# A nanobody against a Limosilactobacillus fermentum protein: review of the interface

The starting design was a 121-residue nanobody (VHH) that sat on a largely helical surface of its target, a carboxymuconolactone decarboxylase-like domain-containing protein from Limosilactobacillus fermentum. All structures and binding outcomes here were computed, and none has been measured.

Target sequence: MRDRSFLTVTALITKGAFEQLPYHMQTAKANGITKEEIAEMITQLAFYVGWPNAWSAFNIAKEVWGD

Starting nanobody: QVQLVESGGGLVQAGGSLRLSCAASGFTSSIIATWWYRQAPGKEREWVAAIESKYGNAWYADSVKGRFTISRDNAKNTVYLQMNSLKPEDTAVYYCNVLRLDSNFDLYMYWGQGTQVTVSA

The predicted pose of the binder on its target:
């Protein structure tokens, strides 16, 4: 479910729960969230939760959606 | 790589206005965010404003809210800082800083050389 995946990933990034984040990003990808959608979400979120957490989230997203 | 050139700085009397420009060249299609920072002599660099590239949402430091406006011209790959109601406290070197995200999720950060703004009493 796409909406639940967006909510779960957002919460994990906000908390800095990066040990759990790869699994939930993999689920988000399987639920049809695209590379561009996750990049946009992390970008917008960064201005509210802080760039250190967002930077970590980008690194994890690279492993999940990267070529 | 991305190259940044700031311009528009100068000397202005208190209450005046300046518009700073940050022109980007190189791999500019993947720029996702731009910031303006400033550094006064003997002080630490401080954040002034930010804009995200896709929707143009902008954020401001409390010290400049209502006086400064950040904007982006995507066609020219240029970010502007319109500075109104300038105060002597705004005197500083102003730097632009951009973040690029490529298709492999690699993040690249670039800084301009800075442009001097001097506000006389």
């Amino acid at each position: 479910m796409r909406d639940r995946s967006f909510l779960t990933v957002t919460a994990l990034i906000t908390k800095g729960a990066f040990e759990q984040l790869p699994y939930h990003m993999q689920t988000a990808k399987a639920n049809g969230i695209t590379k561009e959608e996750i990049a946009e979400m992390i970008t917008q979120l960064a201005f509210y939760v802080g760039w250190p957490n967002a930077w970590s989230a980008f690194n994890i997203a690279k492993e999940v959606w990267g070529d | 790589q991305v190259q940044l050139v700031e311009s528009g700085g100068g000397l202005v009397q208190a209450g005046g206005s300046l518009r700073l420009s940050c022109a980007a060249s190189g791999f500019t299609s993947s720029i996702i965010a731009t910031w303006w920072y400033r550094q006064a002599p003997g002080k630490e660099r401080e954040w002034v404003a930010a804009i995200e590239s896709k929707y143009g949402n902008a954020w401001y430091a409390d010290s400049v809210k209502g006086r400064f406006t950040i904007s982006r011209d995507n066609a020219k790959n240029t970010v502007y800082l319109q500075m109104n109601s300038l105060k002597p406290e705004d005197t500083a070197v102003y730097y632009c800083n951009v973040l690029r995200l490529d298709s492999n999720f690699d993040l690249y950060m670039y800084w301009g050389q800075g442009t001097q703004v001097t506000v006389s009493a």

Residues are numbered sequentially along each chain, without an antibody numbering scheme. All three binding loops met the target. In CDR1, I32 rested against target T43, while A33 and W35 lay against target F47. In CDR2, E52, Y55 and W59 between them covered target Q44, F47 and Y48. CDR3 spread L99, L101, L107 and M109 over the target's aromatic W51, W55 and F58, set F105 between target I38 and A61, and formed a salt bridge from D106 to target K62.

Each variant was made from, and compared with, the best design at that point, called the parent sequence.

## CDR1, CDR2 and a backbone contact in CDR3

The first substitution, I32L, moved the branch point of the binder side chain that touched target T43. It was predicted to be harmful. L32 leaned on target F58 instead, while binder L101 lost F58 and binder E52 lost target F47. In these surroundings, leucine seemed to gain its contact at the expense of other residues.

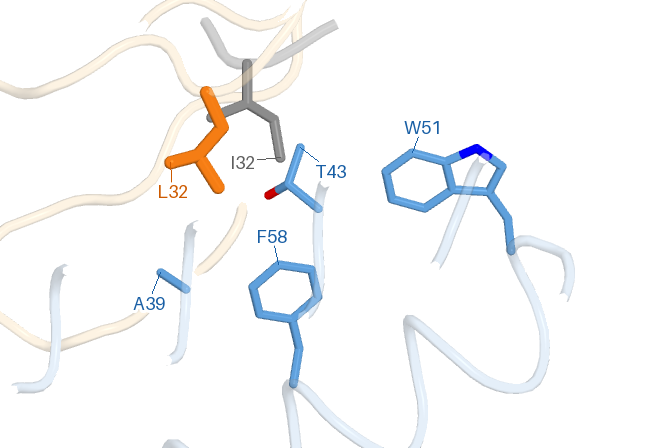
I32L beside target A39, T43, W51 and F58, with the old side chain in gray, the new one in orange and target residues in blue. Each close-up shows one of several predicted models, with close polar atoms joined by dashes; the discussion ignores those that don't recur across predictions.

E52H replaced a binder glutamate that hydrogen-bonded to target Q44, touched F47 and lay close to the like charge of E40. The prediction was that it would be very harmful. No reliable bound structure emerged, so the contacts could not explain why. Removing the apparent charge repulsion was evidently not enough by itself.

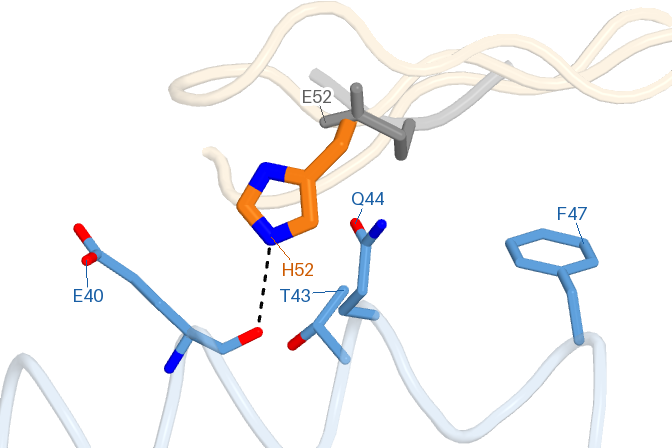
E52H with target E40, T43, Q44 and F47.

In CDR3, S103N altered a residue that made a backbone hydrogen bond to target K35. It was predicted to be harmless but offered no gain, and the parent sequence stayed as it was. N103 kept the bond, probably because a main-chain interaction depends little on which small polar side chain is attached.

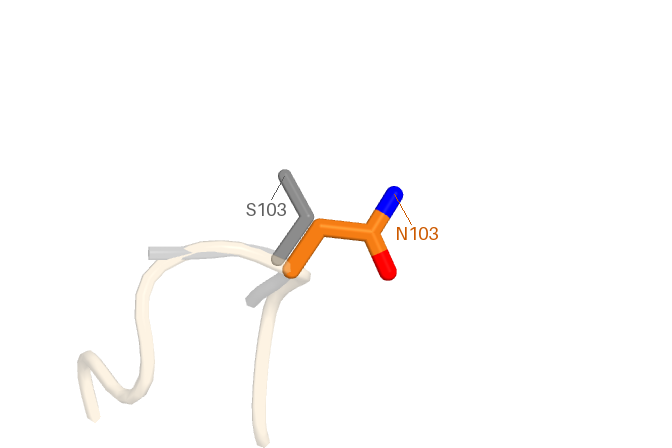
S103N, with no target residue near enough to be drawn.

Another variant combined E52H, at the contact with target Q44 and F47, with N57D, at a binder position that only grazed Q44. Together they were predicted to be harmful. The setback was smaller than for E52H alone, hinting that the aspartate compensated in part, but the complex was too uncertain to show how.

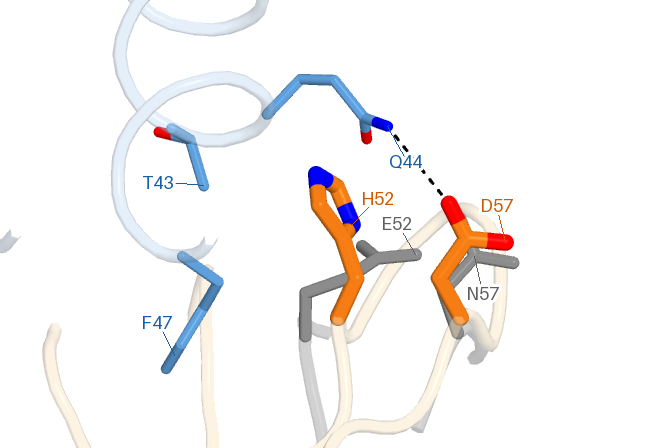
E52H and N57D near target T43, Q44 and F47.

## The target's aromatic patch

L99Q put a polar amide in place of a binder leucine that lay against target W51 and W55. This was predicted to be harmful. Q99 retained only W51, and binder L107 shifted its contact from target F58 to W51. Glutamine was probably a poorer cover for the broad, nonpolar tryptophan rings.

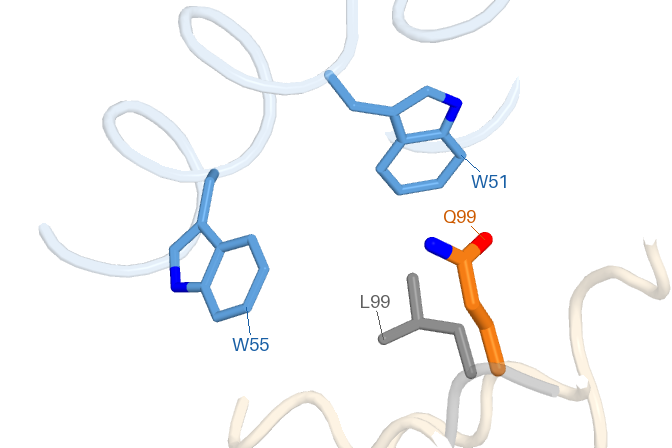
L99Q beside target W51 and W55.

Binder L107 covered target W55 and F58, and L107D gave it a short, charged side chain. The substitution was predicted to be severely harmful, and the nanobody could not be placed with confidence. A likely cause was the cost of stripping water from a carboxylate to set it against aromatic rings, added to the loss of the leucine's hydrophobic contact.

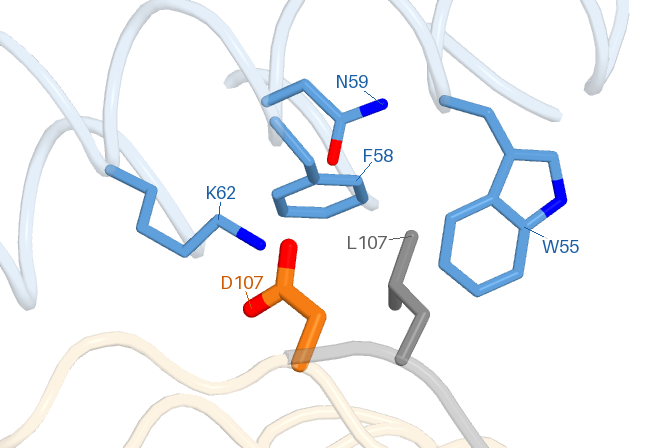
L107D with target W55, F58, N59 and K62.

L99F placed an aromatic ring at the binder position facing target W51 and W55. It came out as harmful in the prediction, with no dependable binding geometry. Since phenylalanine is also hydrophobic, the site seemed to depend on leucine's size and shape as well as its nonpolar character.

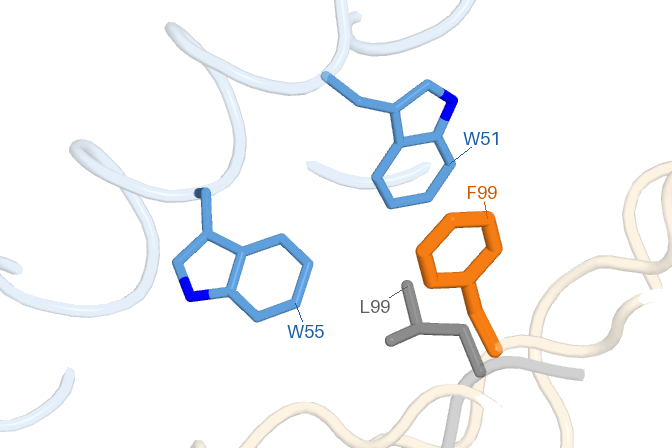
L99F facing target W51 and W55.

W35D and F105A changed two binder aromatics at once. W35 had touched target F47 and W51, while F105 had nestled among target K35, I38, A39, A61 and K62. The pair was predicted to be very harmful and gave no trustworthy complex. Both substitutions removed a large nonpolar surface, so either or both could have been responsible.

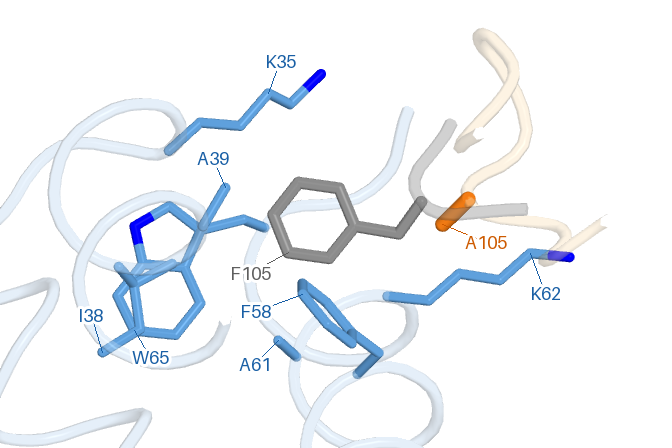
F105A, with the variant laid onto the earlier design's pose, among target K35, I38, A39, F58, A61, K62 and W65.

## Along the target helix from K35 to Q44

E52P removed the binder glutamate beside target E40, Q44 and F47, and the accompanying L101M lengthened the side chain touching target F58. This variant was predicted to be harmful. P52 stayed against Q44 and F47 but lost the hydrogen bond to Q44, although binder Y55 gained a backbone bond to that residue. M101 reached target A39 as well as F58. These mixed changes gave no clear explanation and singled out neither substitution.

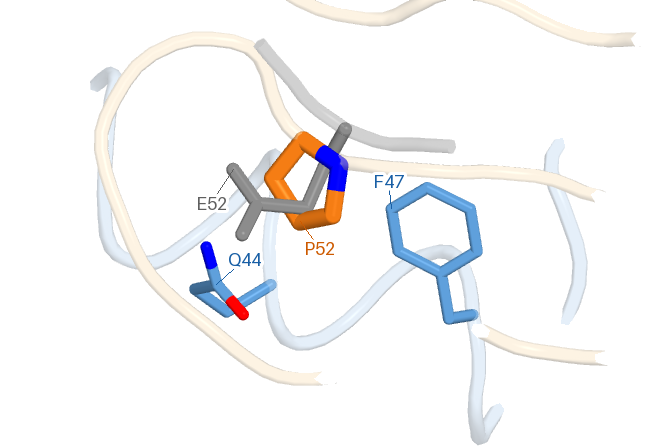
E52P next to target Q44 and F47.

I32L and E52H were then combined, changing the binder's contact with target T43 together with the acidic residue beside E40, Q44 and F47. The combination was predicted to be very helpful, although each substitution had been unfavorable alone, and it became the parent sequence.

L32 now lay against target A39, E40, T43 and F58. H52 hydrogen-bonded to the backbone of target E40 and made contact with E40, T43 and Q44. Binder W59 gained a contact with target Q44 and a hydrogen bond to Y48, while binder L101 traded target F58 for A39. The two substitutions plausibly allowed a closer seating on this helix, free of the like-charge pairing, that neither could support separately.

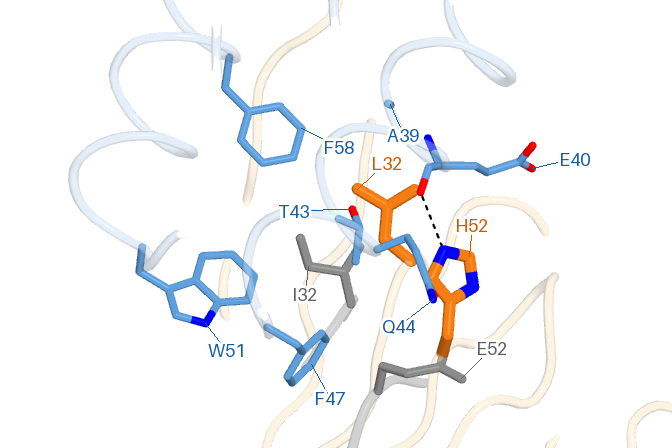
I32L and E52H among target A39, E40, T43, Q44, F47, W51 and F58.

On this new parent sequence, K54Y replaced a binder lysine lying against target E40, and N104H replaced an asparagine that skimmed target K35, K62, G66 and D67. The variant was predicted to be harmless, without an advantage, and was not kept. Y54 still touched E40, and H104 formed a hydrogen bond to D67. Losing a positive charge beside E40 may have offset any gain elsewhere, though this variant alone could not separate the effects.

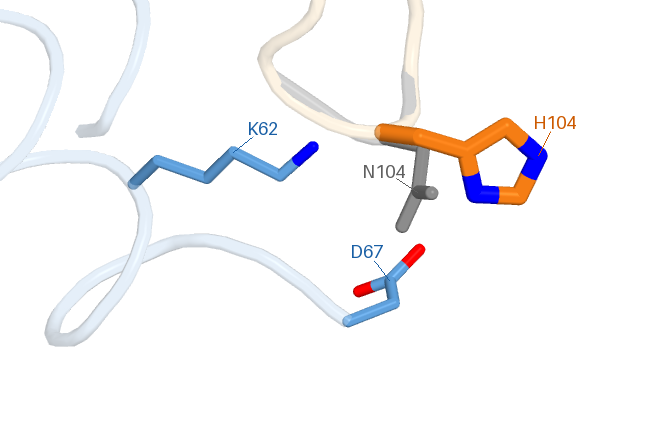
N104H near target K62 and D67.

L101F enlarged the binder residue that now rested on target A39. Its predicted effect was neutral, and leucine was retained. F101 spread over target K35, E36 and A39, and binder A33 picked up target F47. The position appeared to have room for a ring but little to gain from one.

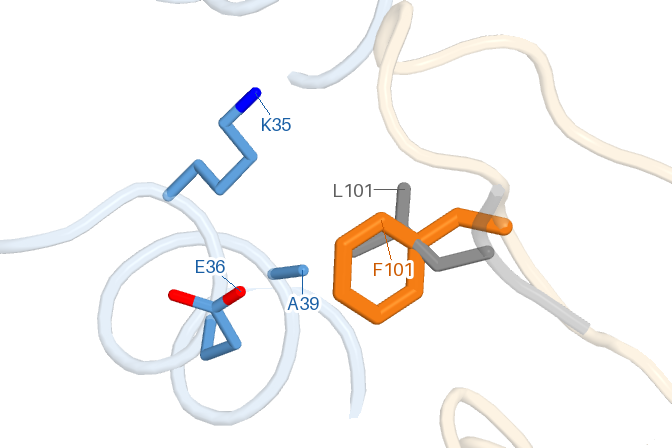
L101F alongside target K35, E36 and A39.

L32F made the same exchange at the binder leucine lying among target A39, E40, T43 and F58. Here it was predicted to be strongly harmful. No convincing bound arrangement was found, perhaps because the space between these residues could not take a larger, rigid side chain.

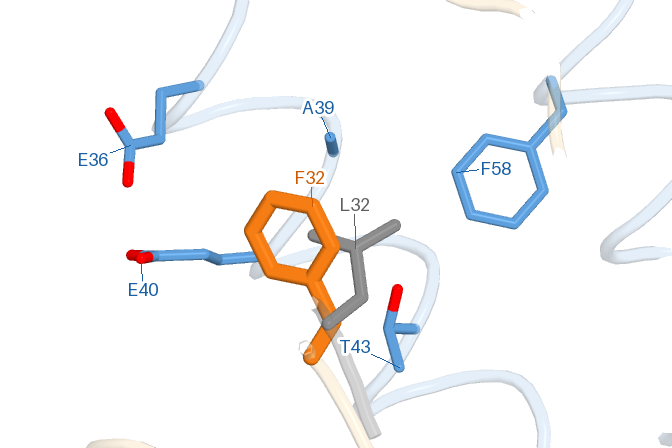
L32F with target E36, A39, E40, T43 and F58.

## The CDR3 footprint and its borders

W35I shrank the binder residue on target F47 and W51, while F105W enlarged the one in a pocket lined by target K35, I38, A39, F58, A61, K62 and W65. The prediction for the pair was very harmful. I35 kept only W51, and W105 only K35. Binder L32 lost target E40 and F58, and H52 lost its hydrogen bond to the target backbone. New contacts, from binder W47 to target W51 and from binder L99 to target T43 and F58, did not compensate. The whole nanobody seemed to have shifted, though the shift could not be assigned to one substitution.

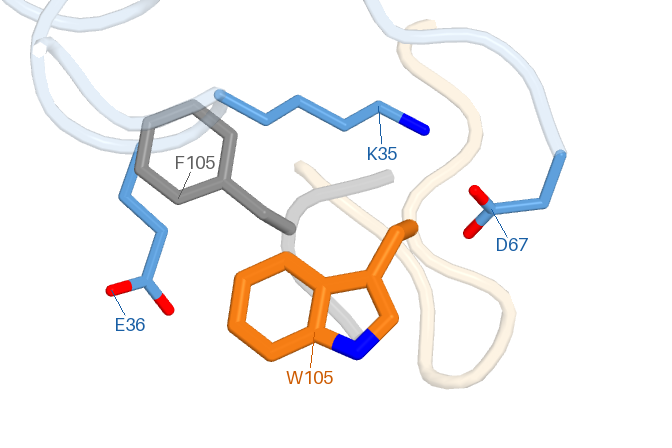
F105W, with the old binder laid onto the new pose, near target K35, E36 and D67.

L99F came up again, now in a parent sequence whose L99 touched target W51. This time it was predicted to be very harmful, and the placement was once more unreliable. Poor results in both backgrounds strengthened the inference that the ring fitted badly here.

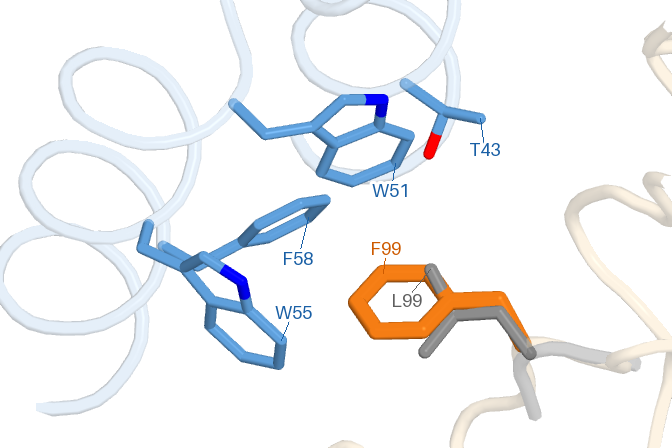
L99F among target T43, W51, W55 and F58.

A33V added bulk to a binder residue in faint contact with target T43, and L101R put a positive charge where leucine had met target A39. This combination was predicted to be harmful. V33 touched target T43 and F47, and binder N57 gained a hydrogen bond to target Q44. However, R101 only brushed target K35, E36 and A39, and binder L32 lost target E40. Either the lost hydrophobic contact at position 101 or crowding beside L32 could have been the cause.

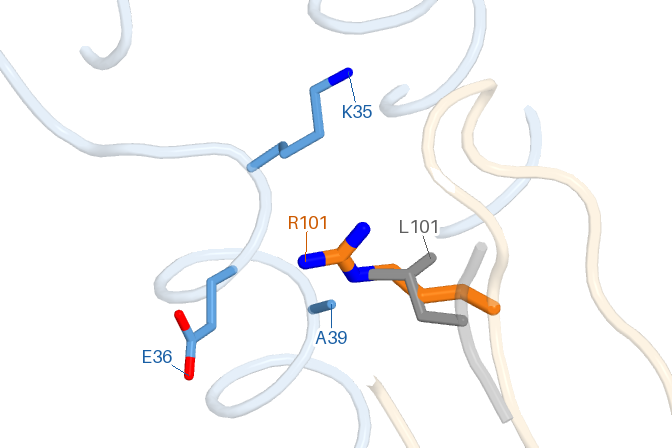
L101R beside target K35, E36 and A39.

F105Y added a single hydroxyl to the binder ring seated in the pocket around target I38, A61 and W65. It was predicted to be severely harmful, leaving no credible model of the complex. The pocket probably lacked the room or a hydrogen-bond partner for a buried hydroxyl. Because nothing else changed, this variant showed that position 105 was sensitive in itself.

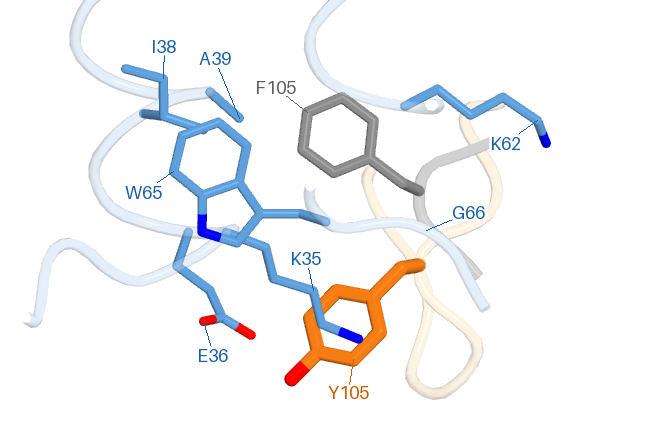
F105Y, with the variant laid onto the earlier design's pose, among target K35, E36, I38, A39, K62, W65 and G66.

Y55F removed the hydroxyl from the binder tyrosine against target E40 and Q44, and F105L put a smaller, aliphatic residue at the pocket position. Together they were predicted to be very harmful. F55 kept the tyrosine's contacts, whereas L105 touched target K35, K62 and W65 but no longer I38, A39, F58 or A61. An underfilled pocket was a plausible explanation, although Y55F could also have contributed.

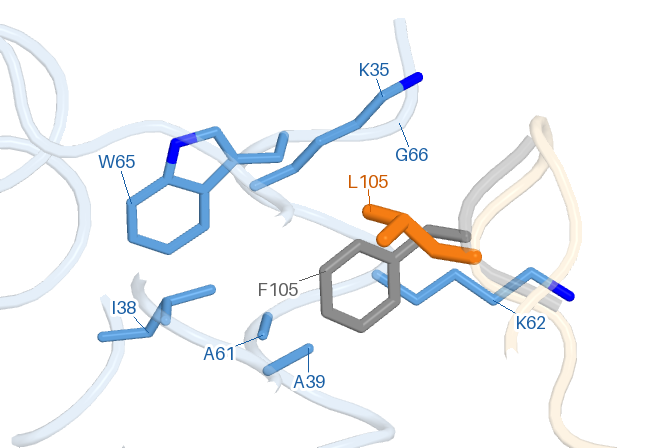
F105L with target K35, I38, A39, A61, K62, W65 and G66.

N104H was also made on its own, at the binder asparagine loosely bordering target K35, K62, G66 and D67. It was predicted to be helpful and was carried forward. H104 made only glancing contact with K62, G66 and D67, without the hydrogen bond seen earlier, so the contacts did not explain the gain. The comparison did suggest that K54Y had cancelled a benefit in the earlier pair.

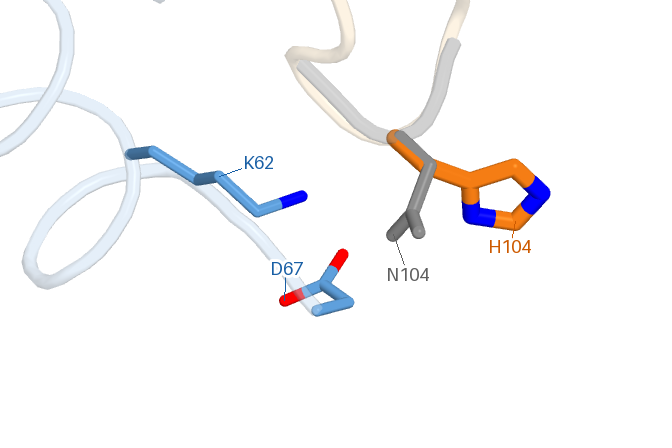
N104H beside target K62 and D67.

## The interface as a whole

The best design carried I32L, E52H and N104H. It was predicted to bind far better than the starting nanobody, and its interface was modelled with confidence.

Final nanobody: QVQLVESGGGLVQAGGSLRLSCAASGFTSSILATWWYRQAPGKEREWVAAIHSKYGNAWYADSVKGRFTISRDNAKNTVYLQMNSLKPEDTAVYYCNVLRLDSHFDLYMYWGQGTQVTVSA

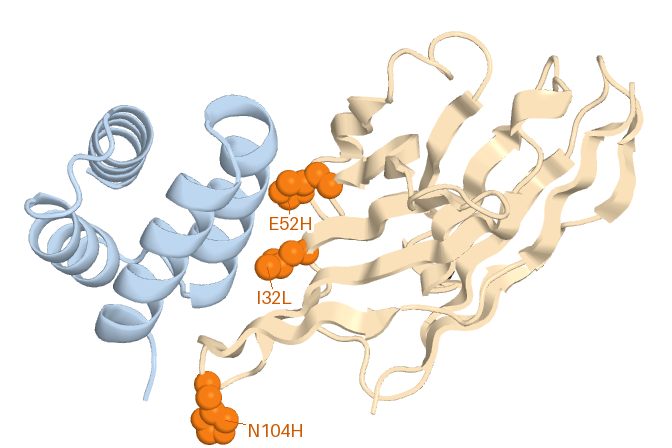
The whole final complex, with the target in pale blue, the binder in pale orange and the side chains that differ from the start as orange spheres.

The predictions favored a binder with closely fitted hydrophobic side chains in CDR3. Phenylalanine suited binder position 105, in the pocket around target I38, A61 and W65, and leucine suited positions 99 and 107, over target W51, W55 and F58. Binder W35 and W59 covered the neighboring surface around target F47, although neither was varied alone. Along the helix bearing target E40, the preference was for leucine at binder position 32 and histidine at 52, introduced together.

At the rim, the predictions favored histidine at binder position 104 and, less directly, keeping lysine at 54 beside target E40. The salt bridge from binder D106 to target K62 remained in the final design but was never tested by substitution. Binder position 103 tolerated asparagine and 101 tolerated phenylalanine, neither with any benefit.

The changes to avoid, on the computed evidence, were polar or charged replacements for the leucines on the aromatic patch, phenylalanine at binder position 32 or 99, a hydroxyl and probably any change of size at 105, and either half of the L32 and H52 pair without the other.